User: The target is Peptidase S1 and S6 chymotrypsin/Hap from Microcystis aeruginosa.

Target sequence: MVASLEFSVVRIYKQRKNKDDKIEIVGAGFLISSEYLITCAHVVNESLGLVLTSAEKPTDIIECDFPIIASGASLEATVEVWYPVKFKSNDPQDIAILKLKDSVPSQAQPVSLITSKIYFRRS

Starting minibinder: MAEYRSAKVEISGVVRPDGSRYSRITVERIRRRGRRRRRTVVAELESDDEELVRLVADHLVRVLAFIDQ

In silico complex, binder last:
Amino acid sequence: MVASLEFSVVRIYKQRKNKDDKIEIVGAGFLISSEYLITCAHVVNESLGLVLTSAEKPTDIIECDFPIIASGASLEATVEVWYPVKFKSNDPQDIAILKLKDSVPSQAQPVSLITSKIYFRRS
Amino acid sequence: MAEYRSAKVEISGVVRPDGSRYSRITVERIRRRGRRRRRTVVAELESDDEELVRLVADHLVRVLAFIDQ
């Protein structure tokens, strides 16, 4: 079965002081369950105006939306699991798991890629 | 048994019959059966939003690398 990413893709916003401020996008993420997203730690840091490699787990709210199925309907999330960028390390790095505070759009579908082993190649 | 990377992410441009364009991401799984390899597409995204496609592809690569640790 081929999974369509359109129902799983999330955009991560640059932090806003007010919800009617202009939306700026700093990165992408993916829904991995009914209430959890996965993204890169450097995207979260950029969202918060921090150094991209900042190691401290952020506690601020992260805003996002589902750009294809519910563009502009912003949701709030917090960092649940934090793997910051680590230089010269084989440990897991540059990943953040976010917990949504809001219900996802009814069309949202978690991405089903979790057990695949992956080879990256550019053609 | 250790299994190395088994998926490939590609971005391609697609031209519609009317000349308009969109971008497509495909994720293929490479599966080993003995000494043979099979490729199956396991995920895809098609969008006119070129910036969204680039962000998705870039961060999908990093997310998939994490899963493959």

Model: Every structure and binding verdict here is computed rather than measured.

User: The first mutant changes the binder's Leu60 to Ala and Arg62 to Glu. Leu60 touches target Phe30, while Arg62 touches target Cys40 and forms a salt bridge with Asp94. Is this an improvement?

Model: No, a predicted regression, so the starting design remains the incumbent. No reliable bound structure emerges. Alanine removes hydrophobic bulk and glutamate would repel target Asp94, so either could be responsible.

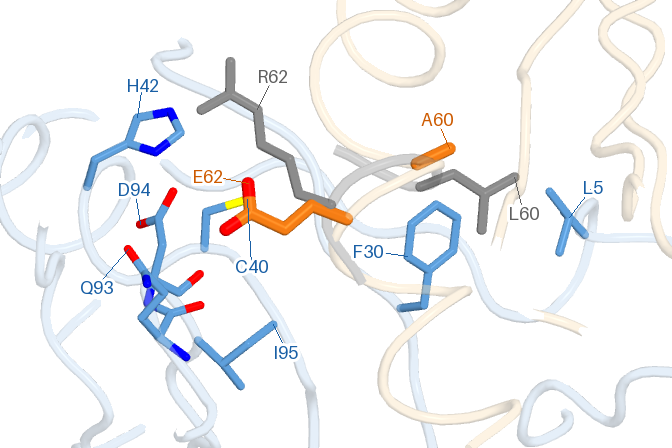
Leu60 to Ala and Arg62 to Glu near target Phe30, Cys40 and Asp94, with old side chains gray, new ones orange and target residues blue. Each close-up shows one of several predicted models, with close polar atoms joined by dashes; the discussion ignores those that don't recur across predictions.

User: Could Glu3 to Gln with Leu60 to Ala boost binding? Glu3 has no lasting target contact, and Leu60 meets target Phe30.

Model: No, predicted binding falls, and the binder's placement is again uncertain. The shared alanine is the likelier cause, suggesting that position 60 needs bulk.

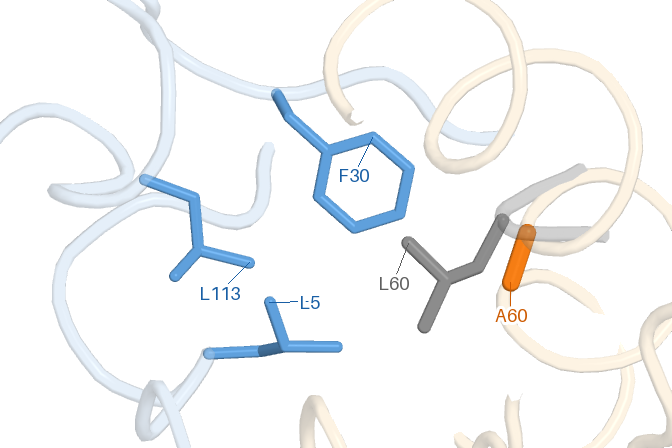
Leu60 to Ala near target Leu5, Phe30 and Leu113.

User: Val63 rests against target Phe30 and Ile38. Does Val63 to Ile bind more poorly, as my colleague thinks?

Model: No, it is predicted to bind more strongly and becomes the incumbent. Isoleucine keeps both contacts and adds target Ile95 and Ile114. Its extra carbon probably fills this hydrophobic pocket more completely.

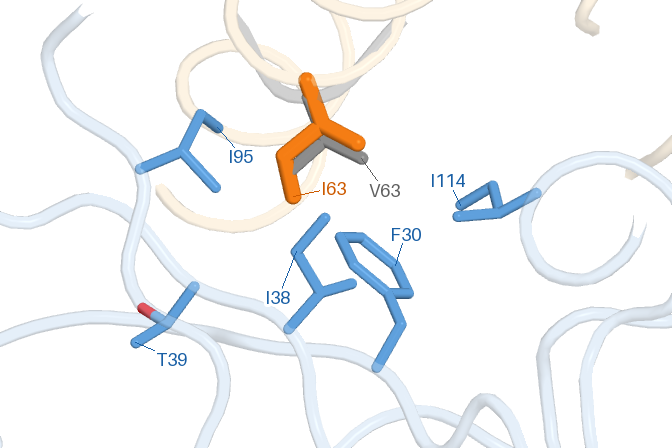
Val63 to Ile among target Phe30, Ile38, Ile95 and Ile114.

User: Evaluate Val41 to Ile, Ala43 to Val, Leu55 to Met and Arg62 to Ala. The first three touch target Val2, Leu5 and Gly27 respectively; Arg62 meets target Cys40, His42 and Asp94.

Model: Predicted affinity decreases. Positions 41 and 43 keep their partners and Met55 adds target Ile25, but Ala62 only grazes the surface and the binder shifts. The lost salt bridge is a plausible cause, though it is not isolated.

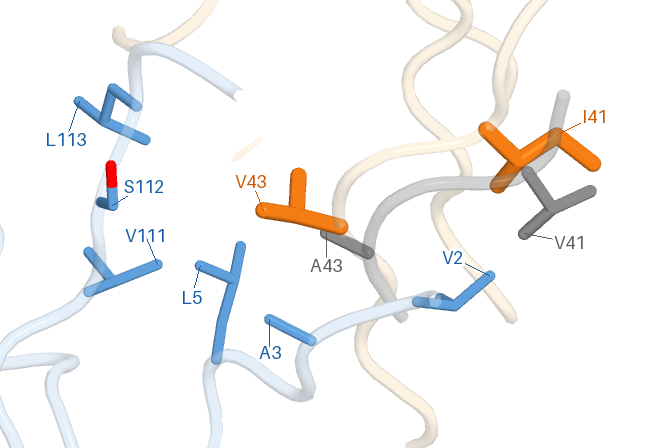
Val41 to Ile and Ala43 to Val near target Val2, Ala3 and Leu5.

User: Are Leu45 to Glu and Phe66 to Met favourable? Leu45 touches target Leu5 and Glu6. Phe66 lies against target Tyr83, Pro92, Ile95 and Arg121, with a backbone hydrogen bond to the last.

Model: No, they are predicted to be strongly unfavourable, leaving no dependable model of the complex. Glu45 would bring negative charge beside target Glu6, and Met66 gives up a broad aromatic face. Both may hurt.

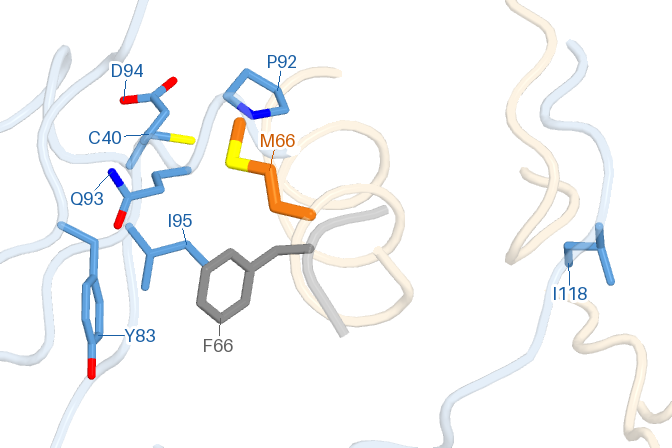
Phe66 to Met near target Tyr83, Pro92 and Ile95.

User: Is binding impaired by Ala7 to His and Leu45 to Met? Ala7 has no stable target contact, and Leu45 meets target Leu5 and Glu6.

Model: Not at all; predicted binding is greatly enhanced, and this becomes the incumbent. His7 stays off the interface, while Met45 adds target Val9 and Ile68. The reach of this flexible, nonpolar side chain probably explains the gain, although His7 could contribute indirectly.

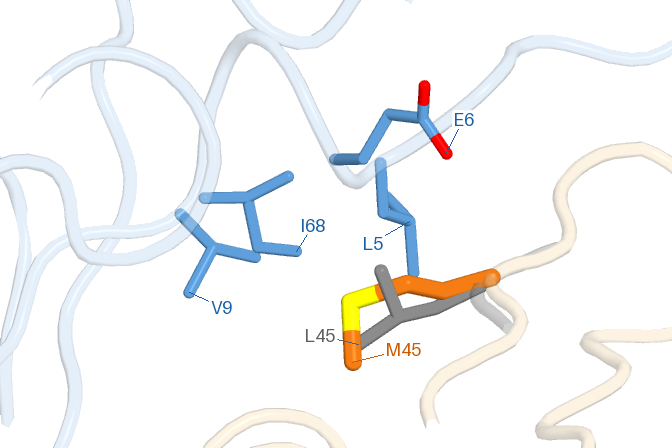
Leu45 to Met among target Leu5, Glu6, Val9 and Ile68.

User: Do Val41 to Leu, Ala43 to Trp, Leu55 to Tyr and Leu60 to Trp improve things? On the target, Val41 touches Val2, Ala43 touches Ala3 and Leu5, Leu55 touches Gly27, and Leu60 touches Phe30.

Model: No, predicted binding is neither better nor worse, so the incumbent stands. All those contacts survive. Tyr55 adds target Ile25, Val26 and Ala28, and Trp60 adds target Leu5 and Val111. There appears to be room for large rings, but the added contacts bring no net gain.

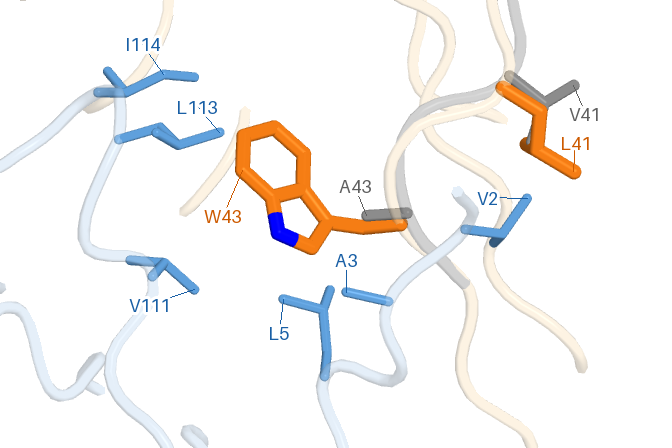
Val41 to Leu and Ala43 to Trp near target Val2, Ala3 and Leu5.

User: Could Ala43 to Glu with His59 to Ile strengthen binding? Ala43 touches target Ala3 and Leu5. His59 meets target Gly27, Cys40 and Val43 and hydrogen-bonds to the Ala28 backbone.

Model: No, binding is expected to weaken. Ile59 still fits against the target but cannot make that hydrogen bond, while Glu43 loses target Ala3 and puts charge beside Leu5. Either could account for the drop.

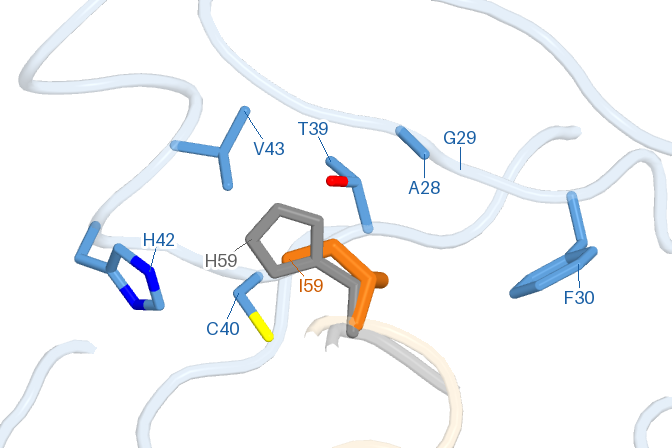
His59 to Ile near target Ala28, Cys40 and Val43.

User: My colleague expects Glu44 to Asp with Leu55 to Met to bind more poorly. Glu44 touches target Val2 and makes backbone hydrogen bonds with Ala3 and Leu5; Leu55 touches target Gly27. Is that so?

Model: No, predicted binding is comparable, and neither edit is kept. Asp44 retains its contacts but sits near the like-charged target Glu6, and Met55 adds target Ile25. These effects may be small or may cancel.

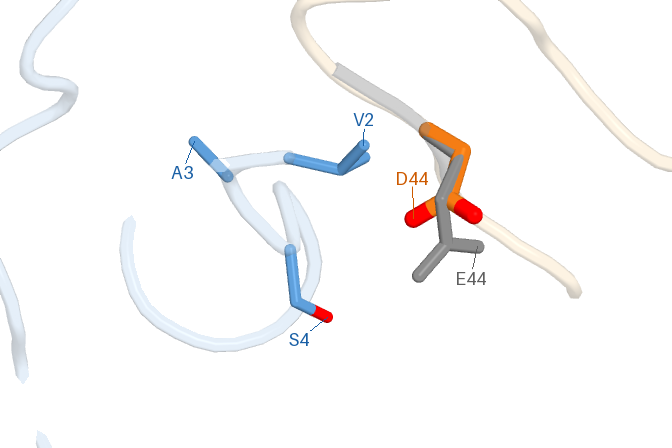
Glu44 to Asp beside target Val2, Ala3 and Ser4.

User: Evaluate Glu44 to Asp with Asp68 to Gln. Glu44 has those same contacts, and Asp68 has no persistent ones.

Model: There is no discernible effect on predicted affinity, so the incumbent stays. Gln68 finds no partner, and Asp44 again keeps the strand pairing. Those bonds use the backbone, which probably explains the tolerance.

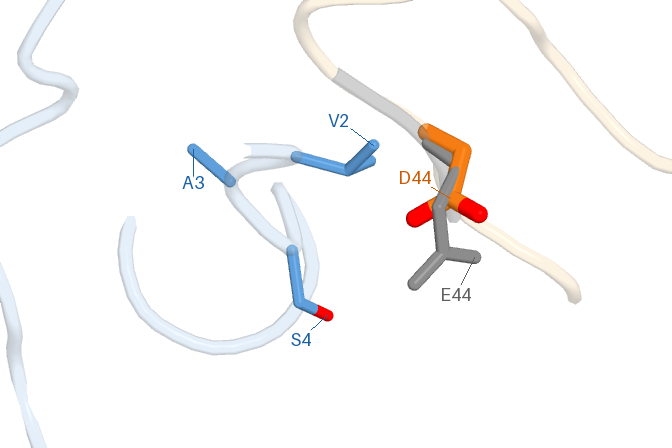
Glu44 to Asp alongside target Val2, Ala3 and Ser4.

User: Are Glu51 to Arg and Val56 to Ala favourable? Glu51 makes no regular target contact, and Val56 rests on target Val9 and Phe30.

Model: Yes, the prediction is favourable, making this the incumbent. Arg51 hydrogen-bonds to the backbone of target Ile25, while Ala56 only brushes target Val9, Ala28 and Phe30. The new bond might help, or the smaller residue might let the helix settle better.

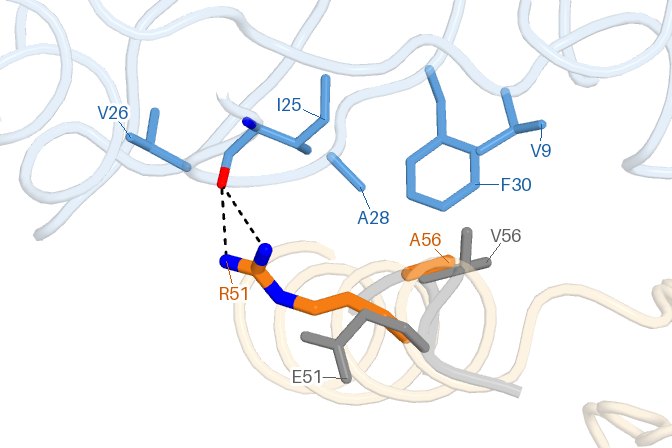
Glu51 to Arg and Val56 to Ala near target Val9, Ile25 and Phe30.

User: Is binding impaired by Ala43 to Met and Met45 to Lys? Ala43 touches target Ala3 and Leu5; Met45 touches target Leu5, Glu6 and Val9.

Model: Yes, predicted binding is severely impaired, and no trustworthy placement is found. Position 43 has accommodated even tryptophan, so suspicion falls on Lys45. Despite the nearby target Glu6, this site seems too hydrophobic for either charge.

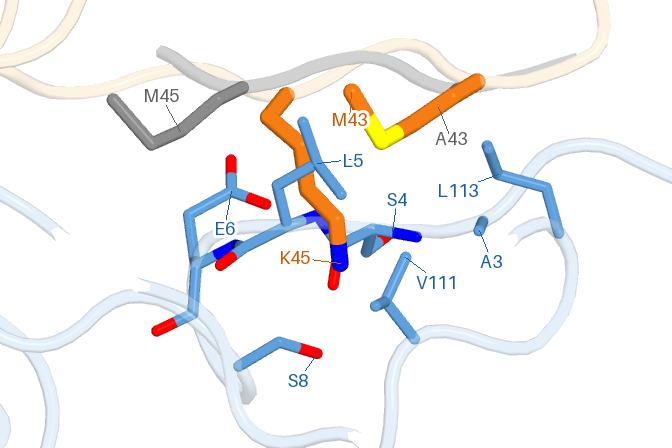
Ala43 to Met and Met45 to Lys, overlaid on the incumbent's pose, near target Ala3, Leu5 and Glu6.

User: Do Met45 to Leu, Leu55 to Ala, Ala56 to Val and Ile63 to Val make an improvement? On the target, Met45 touches Leu5, Glu6 and Val9; Leu55 touches Gly27; Ala56 skims Val9, Ala28 and Phe30; and Ile63 touches Phe30, Ile38 and Ile95.

Model: No, a predicted regression. Ala55 keeps target Gly27 and Val56 regains fuller contact, but Leu45 loses target Val9 and Val63 trades target Ile95 for Ile114. Undoing the earlier gains in reach at 45 and 63 plausibly contributes.

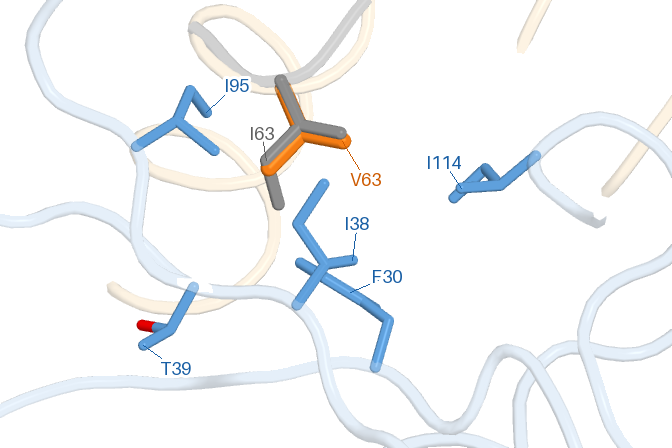
Ile63 to Val among target Phe30, Ile38, Ile95 and Ile114.

User: Could Leu60 to Lys boost binding? Leu60 lies against target Phe30.

Model: No, it is predicted to reduce binding sharply. Lys60 still touches target Phe30, but the binder shifts and its Ile67 loses target Ile114. Burying a charge in this oily patch is probably costly, whereas bulky tryptophan was tolerated.

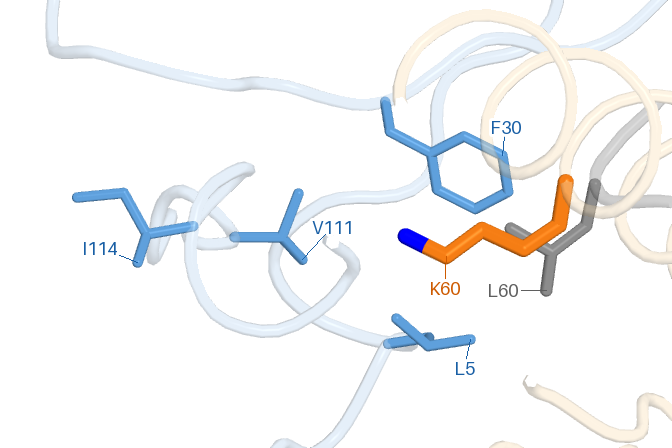
Leu60 to Lys near target Leu5, Phe30 and Ile114.

User: Met45 touches target Leu5, Glu6 and Val9. His59 meets target Gly27, Ala28, Cys40 and Val43 and bonds to the Ala28 backbone. Do Met45 to Tyr and His59 to Ile weaken binding, as my colleague suspects?

Model: Yes, the prediction agrees. Tyr45 keeps the same partners, while Ile59 swaps target Gly27 for Thr39 and loses the hydrogen bond. Both mutants carrying Ile59 lack that bond and fare worse, suggesting it matters, though tyrosine may also fit less well.

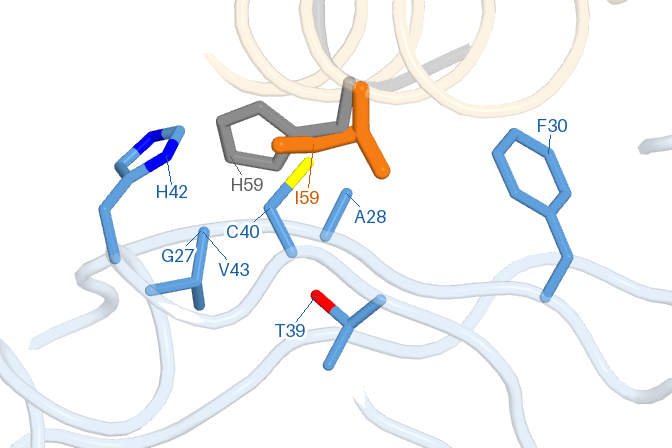
His59 to Ile near target Ala28, Thr39, Cys40 and Val43.

User: Evaluate Val41 to Pro, Glu44 to Val, Leu55 to Met and Ile67 to Leu. On the target, Val41 and Glu44 touch Val2, Glu44 pairs with the Ala3 and Leu5 backbone, Leu55 touches Gly27, and Ile67 touches Ile114, Lys117 and Ile118.

Model: Predicted affinity increases, and this becomes the incumbent. Pro41 only skims target Val2, Val44 and Leu67 keep their predecessors' contacts, and Met55 adds target Ile25. Elsewhere, binder Ser6 bonds to target Lys117 and binder Leu64 meets target Leu113. Valine suits a strand and removes a charge near target Glu6, which may help, but no edit can be credited alone.

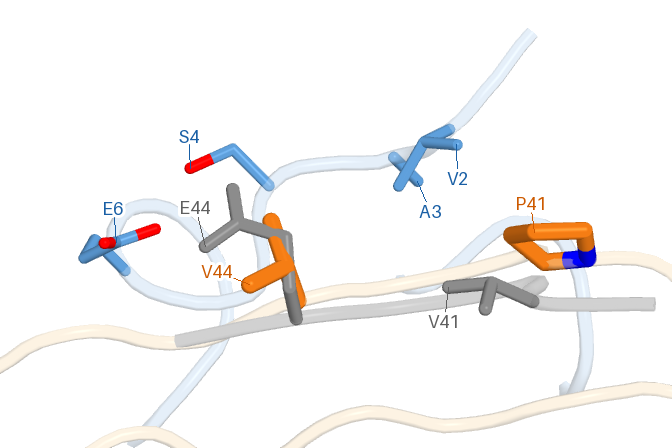
Val41 to Pro and Glu44 to Val near target Val2, Ala3 and Glu6.

User: Is Arg51 to Asn favourable? Arg51 hydrogen-bonds to the backbone of target Ile25.

Model: It is predicted to be neutral, so arginine stays. Asn51 makes no lasting contact, implying that the bond contributes little. The earlier gain may owe more to Ala56 or to removing Glu51.

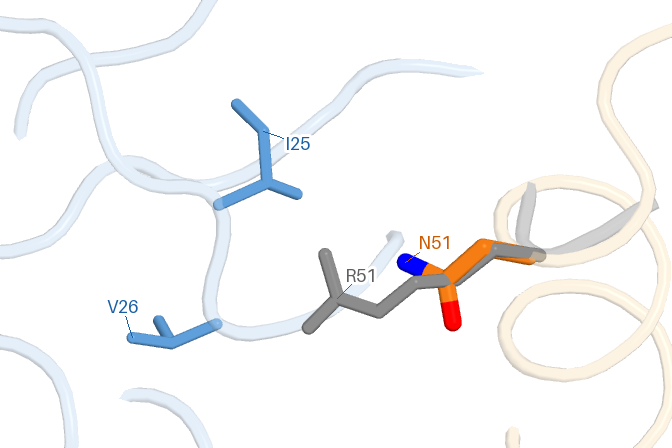
Arg51 to Asn near target Ile25 and Val26.

User: Is binding impaired by Val44 to Trp and Ile63 to Thr? Val44 touches target Val2 and pairs with Ala3 and Leu5. Ile63 sits among target Phe30, Ile38, Ile95 and Ile114.

Model: Yes, heavily, according to the prediction. Trp44 keeps the pairing and adds target Ser4, but Thr63 loses target Phe30 and Ile95. A smaller, polar side chain in that pocket is the likelier cause, though tryptophan may share the blame.

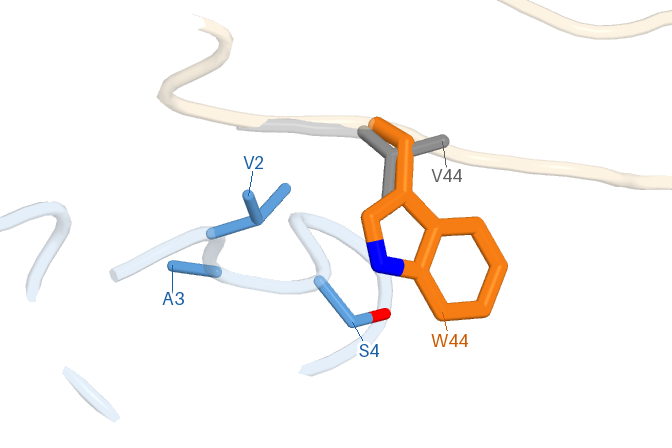
Val44 to Trp beside target Val2, Ala3 and Ser4.

User: Do Val42 to Tyr, Arg62 to Leu, Phe66 to His and Leu67 to Phe improve binding? On the target, Val42 pairs with the Ala3 backbone; Arg62 meets Cys40, His42 and Asp94; Phe66 touches Tyr83, Pro92 and Ile95; and Leu67 touches Ile114, Lys117 and Ile118.

Model: No, a predicted regression. Tyr42 adds target Leu113 and His66 bonds to the target's Gln93 backbone. However, Leu62 loses the salt bridge, His66 leaves target Tyr83, and Phe67 retains only target Lys117. Together these losses probably outweigh the gains.

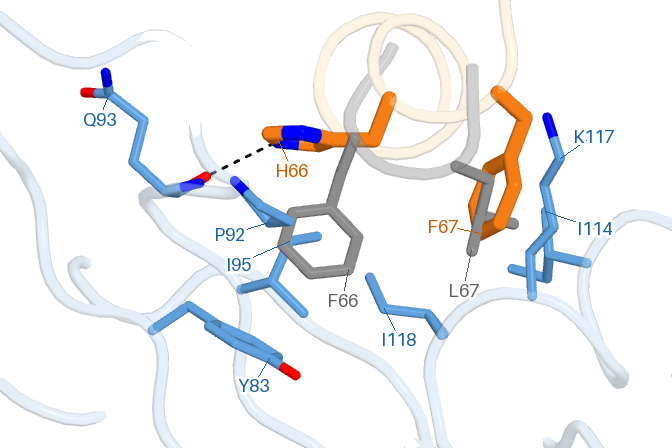
Phe66 to His and Leu67 to Phe near target Tyr83, Gln93, Ile95 and Lys117.

User: Which design is best overall, and what does this target want?

Model: The best carries His7, Pro41, Val44, Met45, Arg51, Met55, Ala56, Ile63 and Leu67. It is predicted to bind far better than the start, with a confidently modelled interface.

Final sequence: MAEYRSHKVEISGVVRPDGSRYSRITVERIRRRGRRRRRTPVAVMESDDERLVRMAADHLVRILAFLDQ

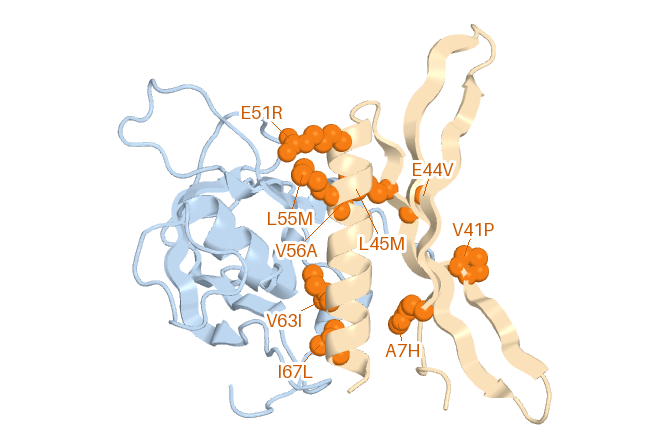
The final complex, with the target pale blue, the binder pale orange and side chains that differ from the start as orange spheres.

The predictions favour a binder strand that pairs through residues 42 and 44 with the backbone of target Ala3 and Leu5, with methionine at 45 reaching target Val9. On the binder's helix, they favour a sizeable hydrophobic residue at 60 against target Phe30, and isoleucine at 63 among target Phe30, Ile38, Ile95 and Ile114.

With less certainty, because their edits come in groups, they also favour His59 bonding to target Ala28, Arg62 pairing with target Asp94, Phe66 against target Tyr83, Pro92 and Ile95, and an aliphatic residue at 67 against target Ile114 and Ile118.

Binder positions 41, 43, 51 and 55 appear more forgiving. The predictions argue against charge at 45 or 60, alanine at 60, a smaller or polar residue at 63, and giving up the polar contacts at 59 and 62.